# Changing a minibinder against biotin carboxyl carrier protein

The target is the biotin carboxyl carrier protein of acetyl-CoA carboxylase from a Planctomycetota bacterium.

Target sequence: MDEGGLTELHYAQGETEVRLSRQNKMPVVHSVAAPAAPVAAAAPPPDVVEDDNALYFTSPMVGTYYSKPNPESDSYVKVGDSVSGDDVICILEAMKVFNEIHAEFSGTIVEILVADGDTVEYGQNMFKYQA

Starting binder sequence: SRRRRRLRRIIRMEQRLLRRLRREGASDREIMRRIIRLLEREMPELFRNGDLREYKERFEKIVKQAKRGKISLKRFERRINFLFWYIWIFLARQ

Predicted complex (target, then binder):
Amino acid sequence: MDEGGLTELHYAQGETEVRLSRQNKMPVVHSVAAPAAPVAAAAPPPDVVEDDNALYFTSPMVGTYYSKPNPESDSYVKVGDSVSGDDVICILEAMKVFNEIHAEFSGTIVEILVADGDTVEYGQNMFKYQA
Amino acid sequence: SRRRRRLRRIIRMEQRLLRRLRREGASDREIMRRIIRLLEREMPELFRNGDLREYKERFEKIVKQAKRGKISLKRFERRINFLFWYIWIFLARQ
Repeated sequence: MDEGGLTELHYAQGETEVRLSRQNKMPVVHSVAAPAAPVAAAAPPPDVVEDDNALYFTSPMVGTYYSKPNPESDSYVKVGDSVSGDDVICILEAMKVFNEIHAEFSGTIVEILVADGDTVEYGQNMFKYQA
Repeated sequence: SRRRRRLRRIIRMEQRLLRRLRREGASDREIMRRIIRLLEREMPELFRNGDLREYKERFEKIVKQAKRGKISLKRFERRINFLFWYIWIFLARQ
């Protein structure tokens, strides 16, 4: 009997994932510049080219981050991995309910900004990736 | 702790069995049957103190549904993995 797929699919289509995906799709060109010296036109390249290829996956909920399916497994993702929108990339736990979190994006993980056991807030950057 | 080390060992045994059975081409029903047998043998020692009663009850329910064919191997594995996390966190906070 294969009932797990229906429950998983329904849960994965939760409101939170949809809203966060839309937030993640609106990168603003004016993103933080930085420590560049003011008016350095002849010196370094403009700092407006910050991490312009870098995108962030943000947390869809308040919870506790776990990178892997159980305490002894390999992590769902590592830096350098390519992911697609259907991939489970982590678990978020809230009020003793564990949720598999899907990427909802396609790209390569550049940095993982959280560690097992960390509390995350709604909208907190969790993964840095490149499309 | 001793119980966390035991849980780690149980999880490793389960993962090794799962990998072997998949390599051998075992069906989902056979895999689930073999994993259940392993867990029914190994988990009771973790539950001996009584302080894991809620998790013991969850374990028994998951196994009962699996034996009745009510859940897939994929869902069984996920629910067991979440149970392992619940127990791990509980034991870490002792």

All structures and binding outcomes described here are computed predictions, not measurements.

## R12K and F82M

With R12K in helix 1 and F82M in helix 4, the binder is predicted to bind about as tightly as the starting design. Its Arg12 forms a salt bridge with target Glu72, which Lys12 hardly reaches. Met82 keeps the phenylalanine's contact with target Phe98 but trades target Ile91 for Lys96. The binder shifts, and contacts gained may offset those lost. The starting design remains the parent sequence, the best so far and the basis of the next variant.

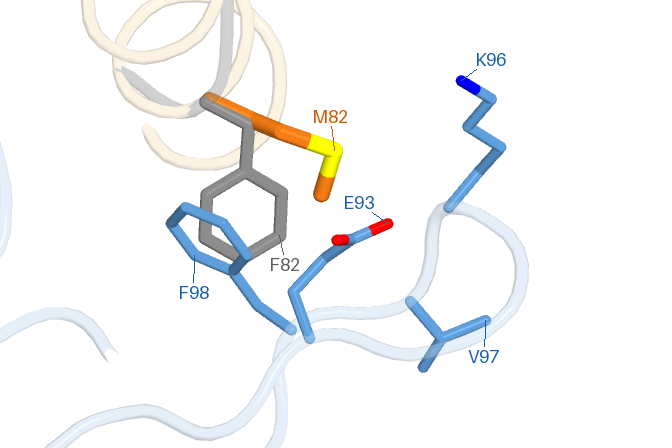
F82M near target Glu93, Lys96, Val97 and Phe98, with the old binder overlaid on the new pose, the old side chain gray, the new one orange and target residues blue. Each close-up shows one of several predicted models, with close polar atoms joined by dashes; the text follows the consensus of the predictions, so the two can differ.

## Q15M and A92K

Combining Q15M in helix 1 with A92K in helix 4 gives a variant predicted to bind much more tightly. Binder Gln15 hydrogen-bonds to target Ser73, whereas Met15 lies against both Glu72 and Ser73. The pose adjusts, adding packing between binder Arg12 and target Glu72, and between binder Trp85 and target Ile91. Position 92 has no lasting contact before or after, so the flexible, nonpolar methionine is the likelier cause, though neither change is tested alone. Both enter the parent sequence.

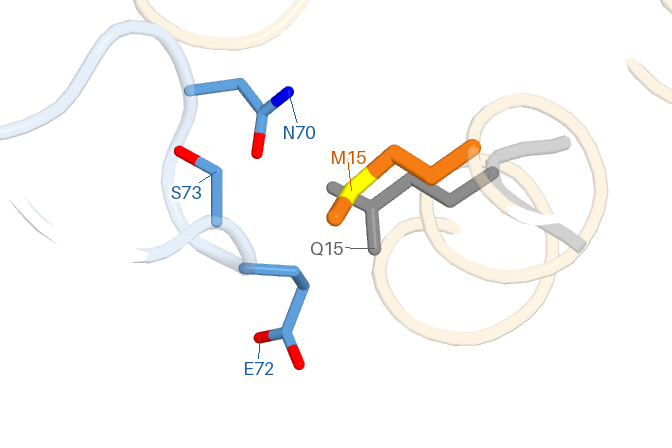
Q15M beside target Asn70, Glu72 and Ser73.

## F84H, W85Y and W88Y

The helix 4 changes F84H, W85Y and W88Y make predicted binding far weaker. In the parent sequence, Phe84 rests on target Asn70 and Trp88 on target Pro71. Binder Trp85 touches target Tyr66, Asn70, Pro71, Ile91 and Phe98, and hydrogen-bonds to the backbone of Lys68 and Pro69. The variant cannot be placed reliably on the target, perhaps because smaller rings cannot cover the same surface, and it is set aside.

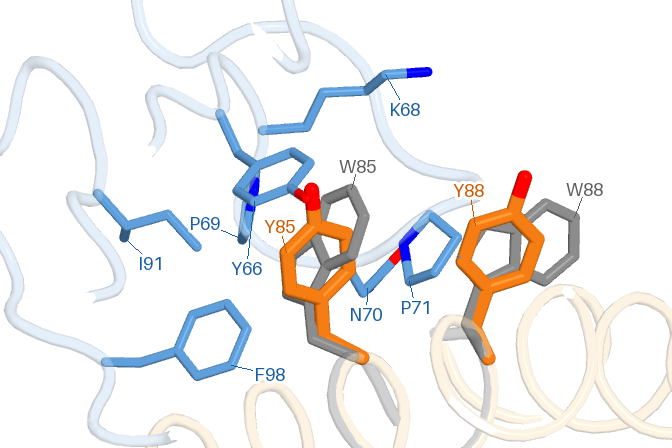
W85Y and W88Y overlaid on the earlier pose, near target Tyr66, Lys68 to Pro71 and Phe98.

## N81S, F84L and Y86F

A variant carrying N81S, F84L and Y86F, all in helix 4, is predicted to bind much more weakly and is dropped. Binder Asn81 hydrogen-bonds to target Asn70, which binder Phe84 also touches, and binder Tyr86 bonds to the backbone of target Lys96. Serine has a shorter reach than asparagine, and phenylalanine lacks tyrosine's hydroxyl. Lost hydrogen bonds are therefore plausible, but there is no dependable model of the new contacts.

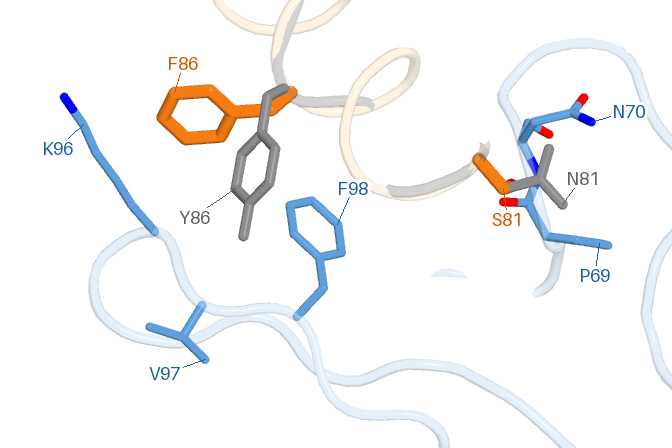
Y86F and N81S overlaid on the earlier pose, near target Pro69, Asn70, Lys96 and Phe98.

## F82K and F84E

Introducing F82K and F84E into helix 4 sharply weakens predicted binding. Binder Phe82 spans target Ile91, Phe98 and Glu100, while Lys82 retains only Phe98. Binder Glu84 merely grazes target Asn70 and Pro71, where the phenylalanine sat against Asn70. Charged side chains favor water and probably replace this ring packing poorly. The parent sequence stands.

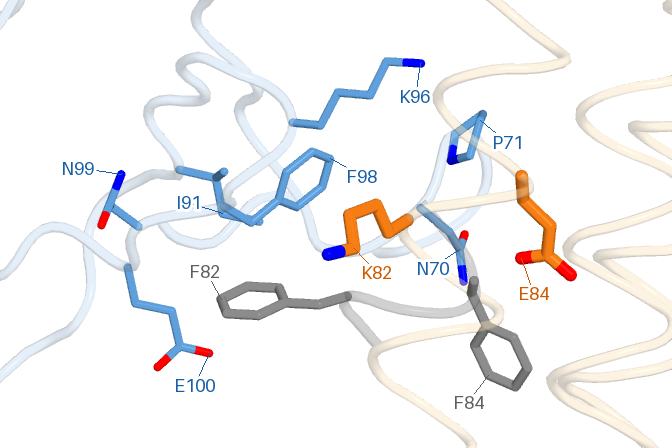
F82K and F84E with target Asn70, Pro71, Ile91, Phe98 and Glu100.

## R78N and W88D

With R78N and W88D in helix 4, the binder is expected to bind far more weakly. Its Arg78 lies against target Glu100, but the shorter Asn78 finds no stable partner. Binder Asp88 still meets target Pro71, although a small carboxylate is probably a poor substitute for an aromatic face against a proline ring. Neither change is kept.

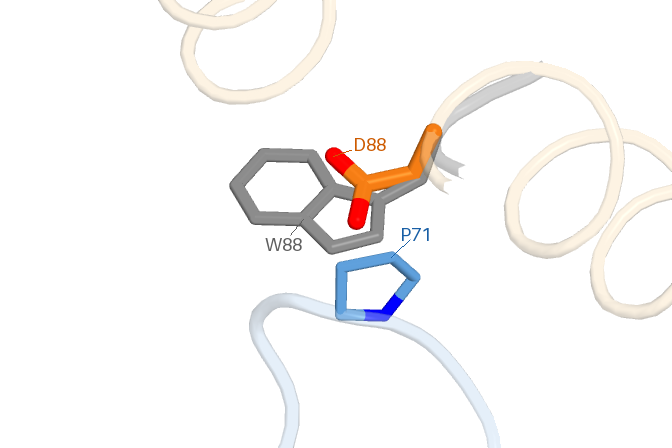
W88D at target Pro71, with the old binder overlaid on the new pose.

## W85L and Y86E

The neighboring helix 4 changes W85L and Y86E yield much weaker predicted binding and are discarded. No trustworthy placement emerges, so only the old contacts offer clues. Leucine cannot supply the side-chain hydrogen bonding of binder Trp85 to the target's Lys68 and Pro69 backbone, and glutamate removes the ring that binder Tyr86 lays against target Lys96 and Phe98. Either loss could matter.

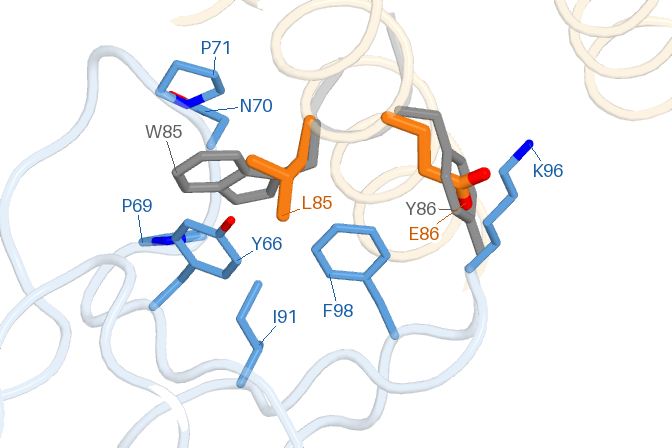
W85L and Y86E overlaid on the earlier pose, near target Tyr66, Pro69 to Pro71, Lys96 and Phe98.

## I11V and R12V

Changing helix 1 by I11V and R12V gives a variant predicted to bind much more weakly. Binder Ile11 covers target Asn70, Pro71 and Glu72, and binder Arg12 pairs with the charge of Glu72. Valine is shorter than either and uncharged, so the helix may lose its hold on this loop, though the new arrangement is uncertain. The parent sequence is unchanged.

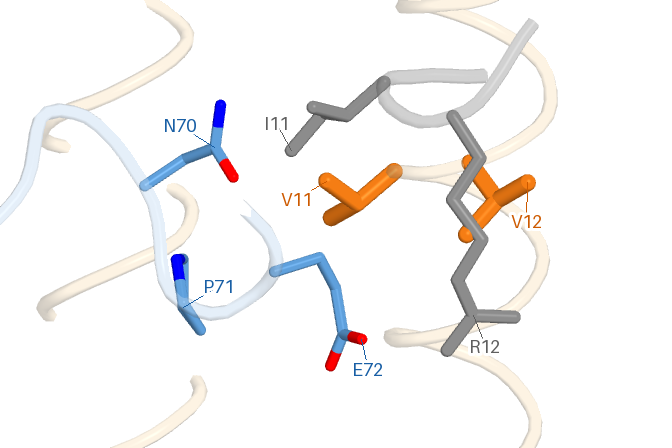
I11V and R12V beside target Asn70, Pro71 and Glu72.

## F82L and I89F

The variant with F82L and I89F in helix 4 is predicted to bind more tightly. As the binder shifts, its residue 82 keeps target Phe98 but exchanges Ile91 and Glu100 for Glu93 and Lys96. Binder Ile89 touches target Tyr66 and Phe98, whereas Phe89 extends from Tyr66 to Asp116 and Gly117. Binder Trp85 also gains target Asp116. Redistributing nonpolar bulk along the helix may seat it better. This variant becomes the parent sequence.

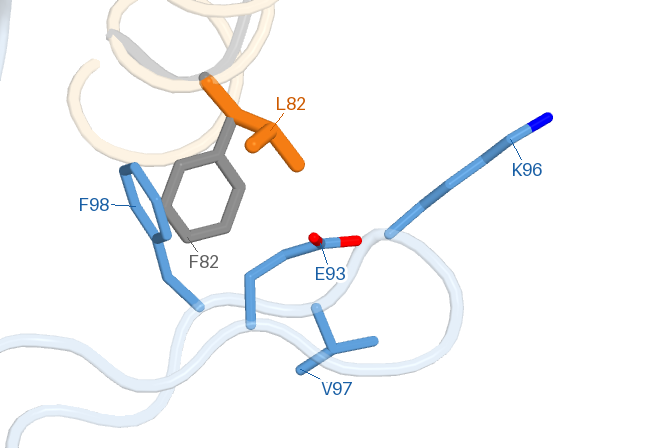
F82L near target Glu93, Lys96, Val97 and Phe98, with the old binder overlaid on the new pose.

## I11V and L82K

Pairing I11V in helix 1 with L82K in helix 4 greatly weakens predicted binding. Binder Val11 loses the isoleucine's contact with target Pro71. Binder Lys82 gains a hydrogen bond to the backbone of target Lys96 but gives up packing against Glu93 and Lys96, and the salt bridge from binder Arg78 to target Glu100 disappears. The new bond apparently cannot repay these losses, and the variant is dropped.

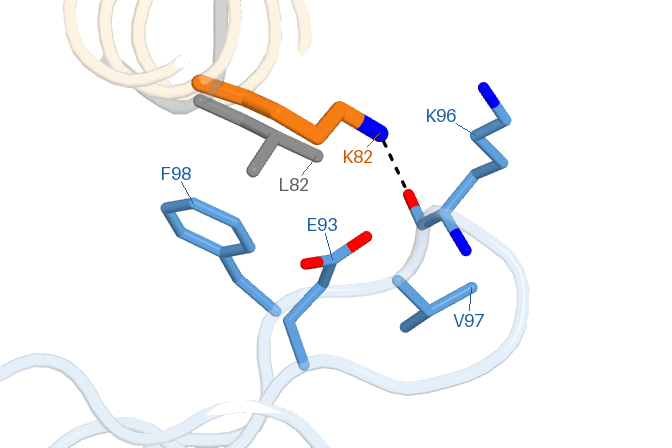
L82K among target Glu93, Lys96, Val97 and Phe98.

## R78N and F84V

After R78N and F84V in helix 4, the binder is predicted to bind more weakly. Its Asn78 still touches target Phe98 but cannot form the arginine's salt bridge with Glu100, which binder Lys74 takes up in a shifted pose. Binder Val84 meets target Pro71 more fully than Phe84 does, yet binder Asn81 loses its packing and hydrogen bond with target Asn70. That loss may contribute. The parent sequence is retained.

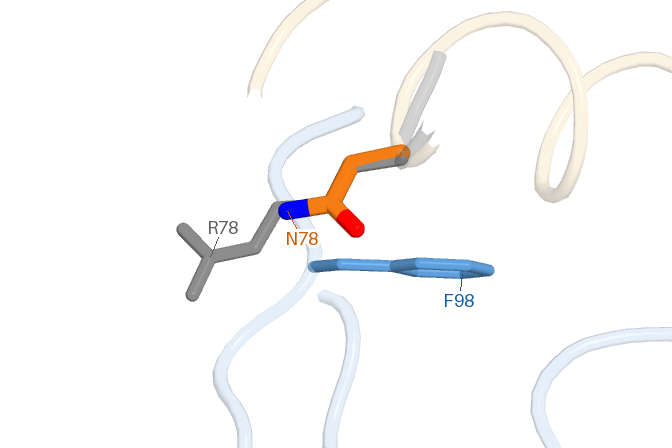
R78N at target Phe98, with the old binder overlaid on the new pose.

## L18D, R58Q and W88Y

Together, L18D in helix 1, R58Q in helix 3 and W88Y in helix 4 tighten predicted binding. Binder Arg58 holds a positive charge close to target Lys96, while neutral Gln58 only brushes it, which may relieve repulsion. Binder Tyr88 preserves the tryptophan's packing on target Pro71, and position 18 has no persistent contact in either form. The gain comes despite a lost salt bridge between binder Arg8 and target Glu72.

All three changes join the parent sequence. W88Y also appeared in an earlier losing variant, a reminder that a combination's result need not apply to each member.

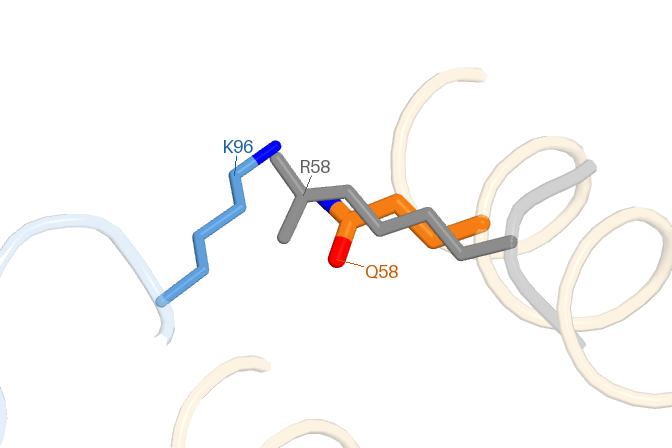
R58Q beside target Lys96.

## L82I and F84H

A variant with L82I and F84H in helix 4 is expected to bind more weakly and is not kept. Binder Ile82 retains target Lys96 and Phe98 but touches Val97 in place of Glu93. Binder His84, like the phenylalanine before it, scarcely meets the target, and binder Arg8 regains its salt bridge with target Glu72. These contacts do not clearly explain the decline.

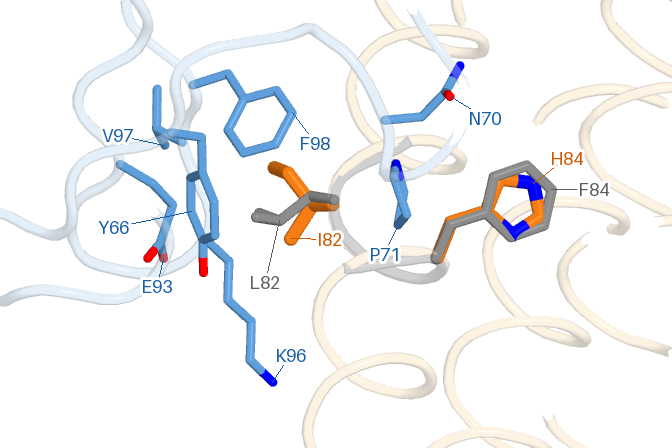
L82I and F84H with target Asn70, Pro71, Glu93 and Lys96 to Phe98.

## I11Q, R78T and F84Y

Making I11Q in helix 1 alongside R78T and F84Y in helix 4 leaves predicted binding far weaker, with no reliable pose. Glutamine puts a polar amide where binder Ile11 lies along target Asn70 to Glu72, and threonine removes the charge that pairs with target Glu100. These seem likelier causes than a hydroxyl added at the binder's peripheral position 84. The parent sequence stays.

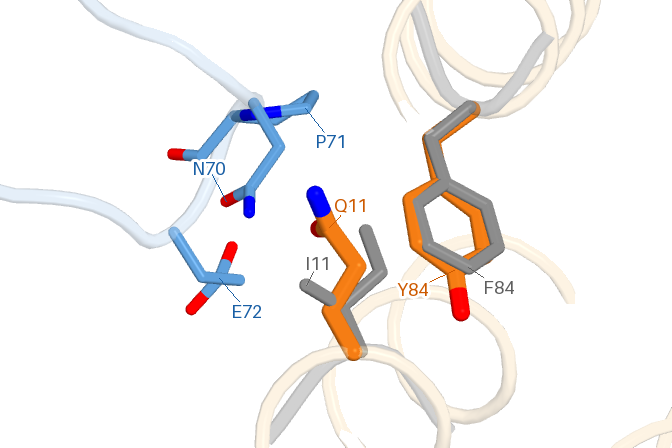
I11Q and F84Y overlaid on the earlier pose, near target Asn70, Pro71 and Glu72.

## R8K and W85M

With R8K in helix 1 and W85M in helix 4, the variant is predicted to bind much more weakly. Binder Lys8 loses the arginine's contact with target Glu72. The binder adopts a different pose, with its Met85 against target Tyr66, Ile91 and Phe98, and without the tryptophan's packing and backbone hydrogen bonds in the target's Lys68 to Pro71 stretch. Nonpolar character alone seems insufficient here. Neither change goes forward.

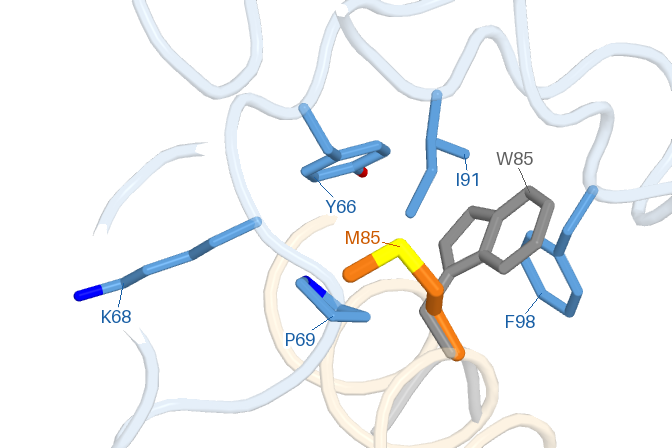
W85M near target Tyr66, Lys68, Pro69, Ile91 and Phe98, with the old binder overlaid on the new pose.

## M15R and L82N

The changes M15R in helix 1 and L82N in helix 4 bring a large drop in predicted binding and are set aside. Binder Met15 rests on target Glu72, so arginine might look like a natural partner, but the modelled complex is too uncertain to show any pairing. Asparagine meanwhile puts a polar group where binder Leu82 meets target Glu93, Lys96 and Phe98, plausibly spoiling that packing.

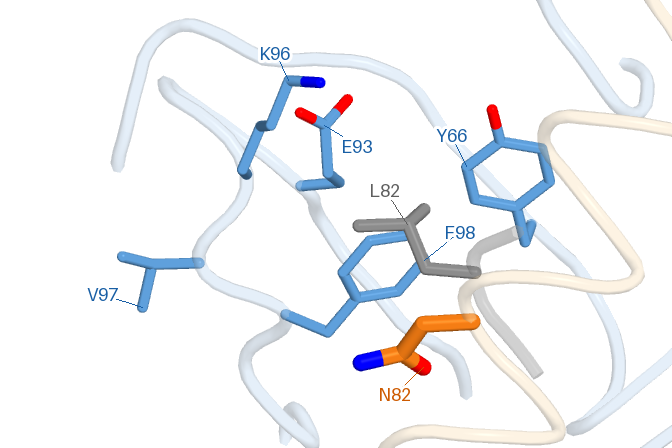
L82N with target Tyr66, Glu93 and Lys96 to Phe98.

## M15F, Q58A and F89Y

A variant combining M15F in helix 1, Q58A in helix 3 and F89Y in helix 4 is predicted to bind far more weakly. The pose shifts, binder Phe15 fails to keep the methionine's contact with target Glu72, and binder Ala58 loses a marginal one with target Lys96. Binder Tyr89 stays on target Tyr66 and hydrogen-bonds to the Asp116 backbone, but no longer packs against Asp116 or Gly117. Lost packing may again outweigh a new bond. The parent sequence holds.

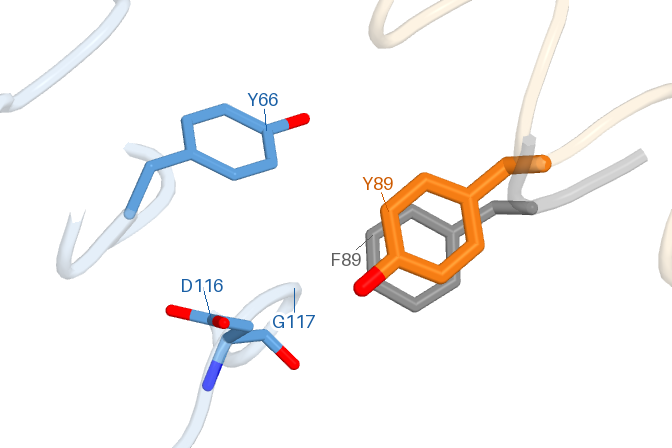
F89Y beside target Tyr66, Asp116 and Gly117.

## M15Q, W85N and F89M

With M15Q in helix 1 and W85N and F89M in helix 4, predicted binding is much weaker, and the variant is discarded. Binder position 15, next to target Glu72, reverts to glutamine, while the rings that binder Trp85 and Phe89 set against target Tyr66 and Asp116 both vanish. Losing so much aromatic surface may explain why no convincing complex forms.

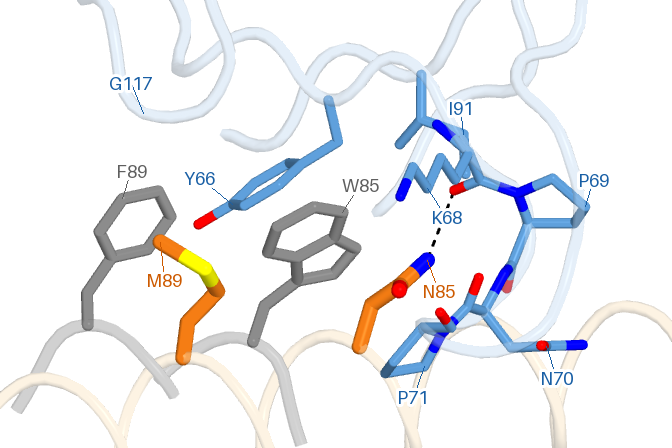
W85N and F89M overlaid on the earlier pose, near target Tyr66, Lys68 to Pro71 and Gly117.

## The resulting design

The best design carries Q15M, L18D, R58Q, F82L, W88Y, I89F and A92K. It is predicted to bind much more tightly than the starting design, and its interface is modelled with confidence.

Final binder sequence: SRRRRRLRRIIRMEMRLDRRLRREGASDREIMRRIIRLLEREMPELFRNGDLREYKEQFEKIVKQAKRGKISLKRFERRINLLFWYIYFFLKRQ

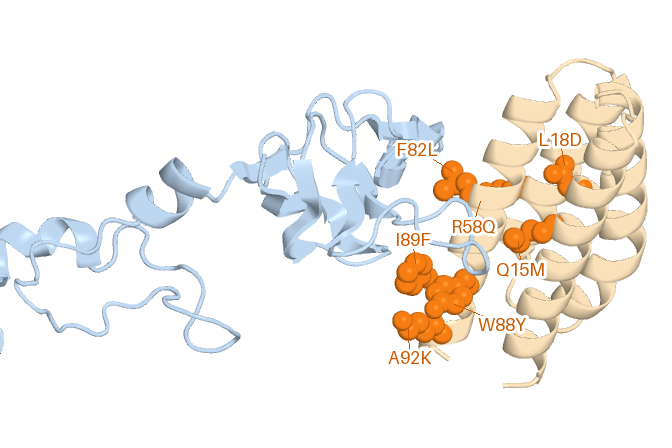
The whole final complex, with the target pale blue, the binder pale orange and side chains that differ from the start as orange spheres.

## What this target wants from a binder

The predictions favor a binder whose helices 1 and 4 share the target's Lys68 to Glu72 loop, with helix 4 also covering the strand residues Tyr66 and Phe98. Every variant combines changes, so preferences at single positions are inferences.

On helix 4, the predictions favor tryptophan at 85, where it joins broad packing to backbone hydrogen bonding. Every variant replacing it fares far worse. Around it they favor Asn81 and Tyr86 for hydrogen bonds to target Asn70 and Glu93, Arg78 opposite target Glu100, and tyrosine or tryptophan at 88 against target Pro71. Binder position 82 suits a nonpolar side chain, with leucine doing best when paired with Phe89, which reaches target Tyr66, Asp116 and Gly117.

On helix 1, the favored set is Ile11 along the target loop, with a positive residue at 12 and methionine at 15 beside target Glu72. On helix 3, neutral glutamine at 58 appears preferable to arginine near target Lys96.

The predictions argue against charged or polar residues at binder position 82, aspartate at 88, short neutral residues at 78, and trading packing for an isolated hydrogen bond. They also give no reason to replace binder Phe84: although it ends up hardly touching the target, every variant that changes it is predicted to bind more weakly.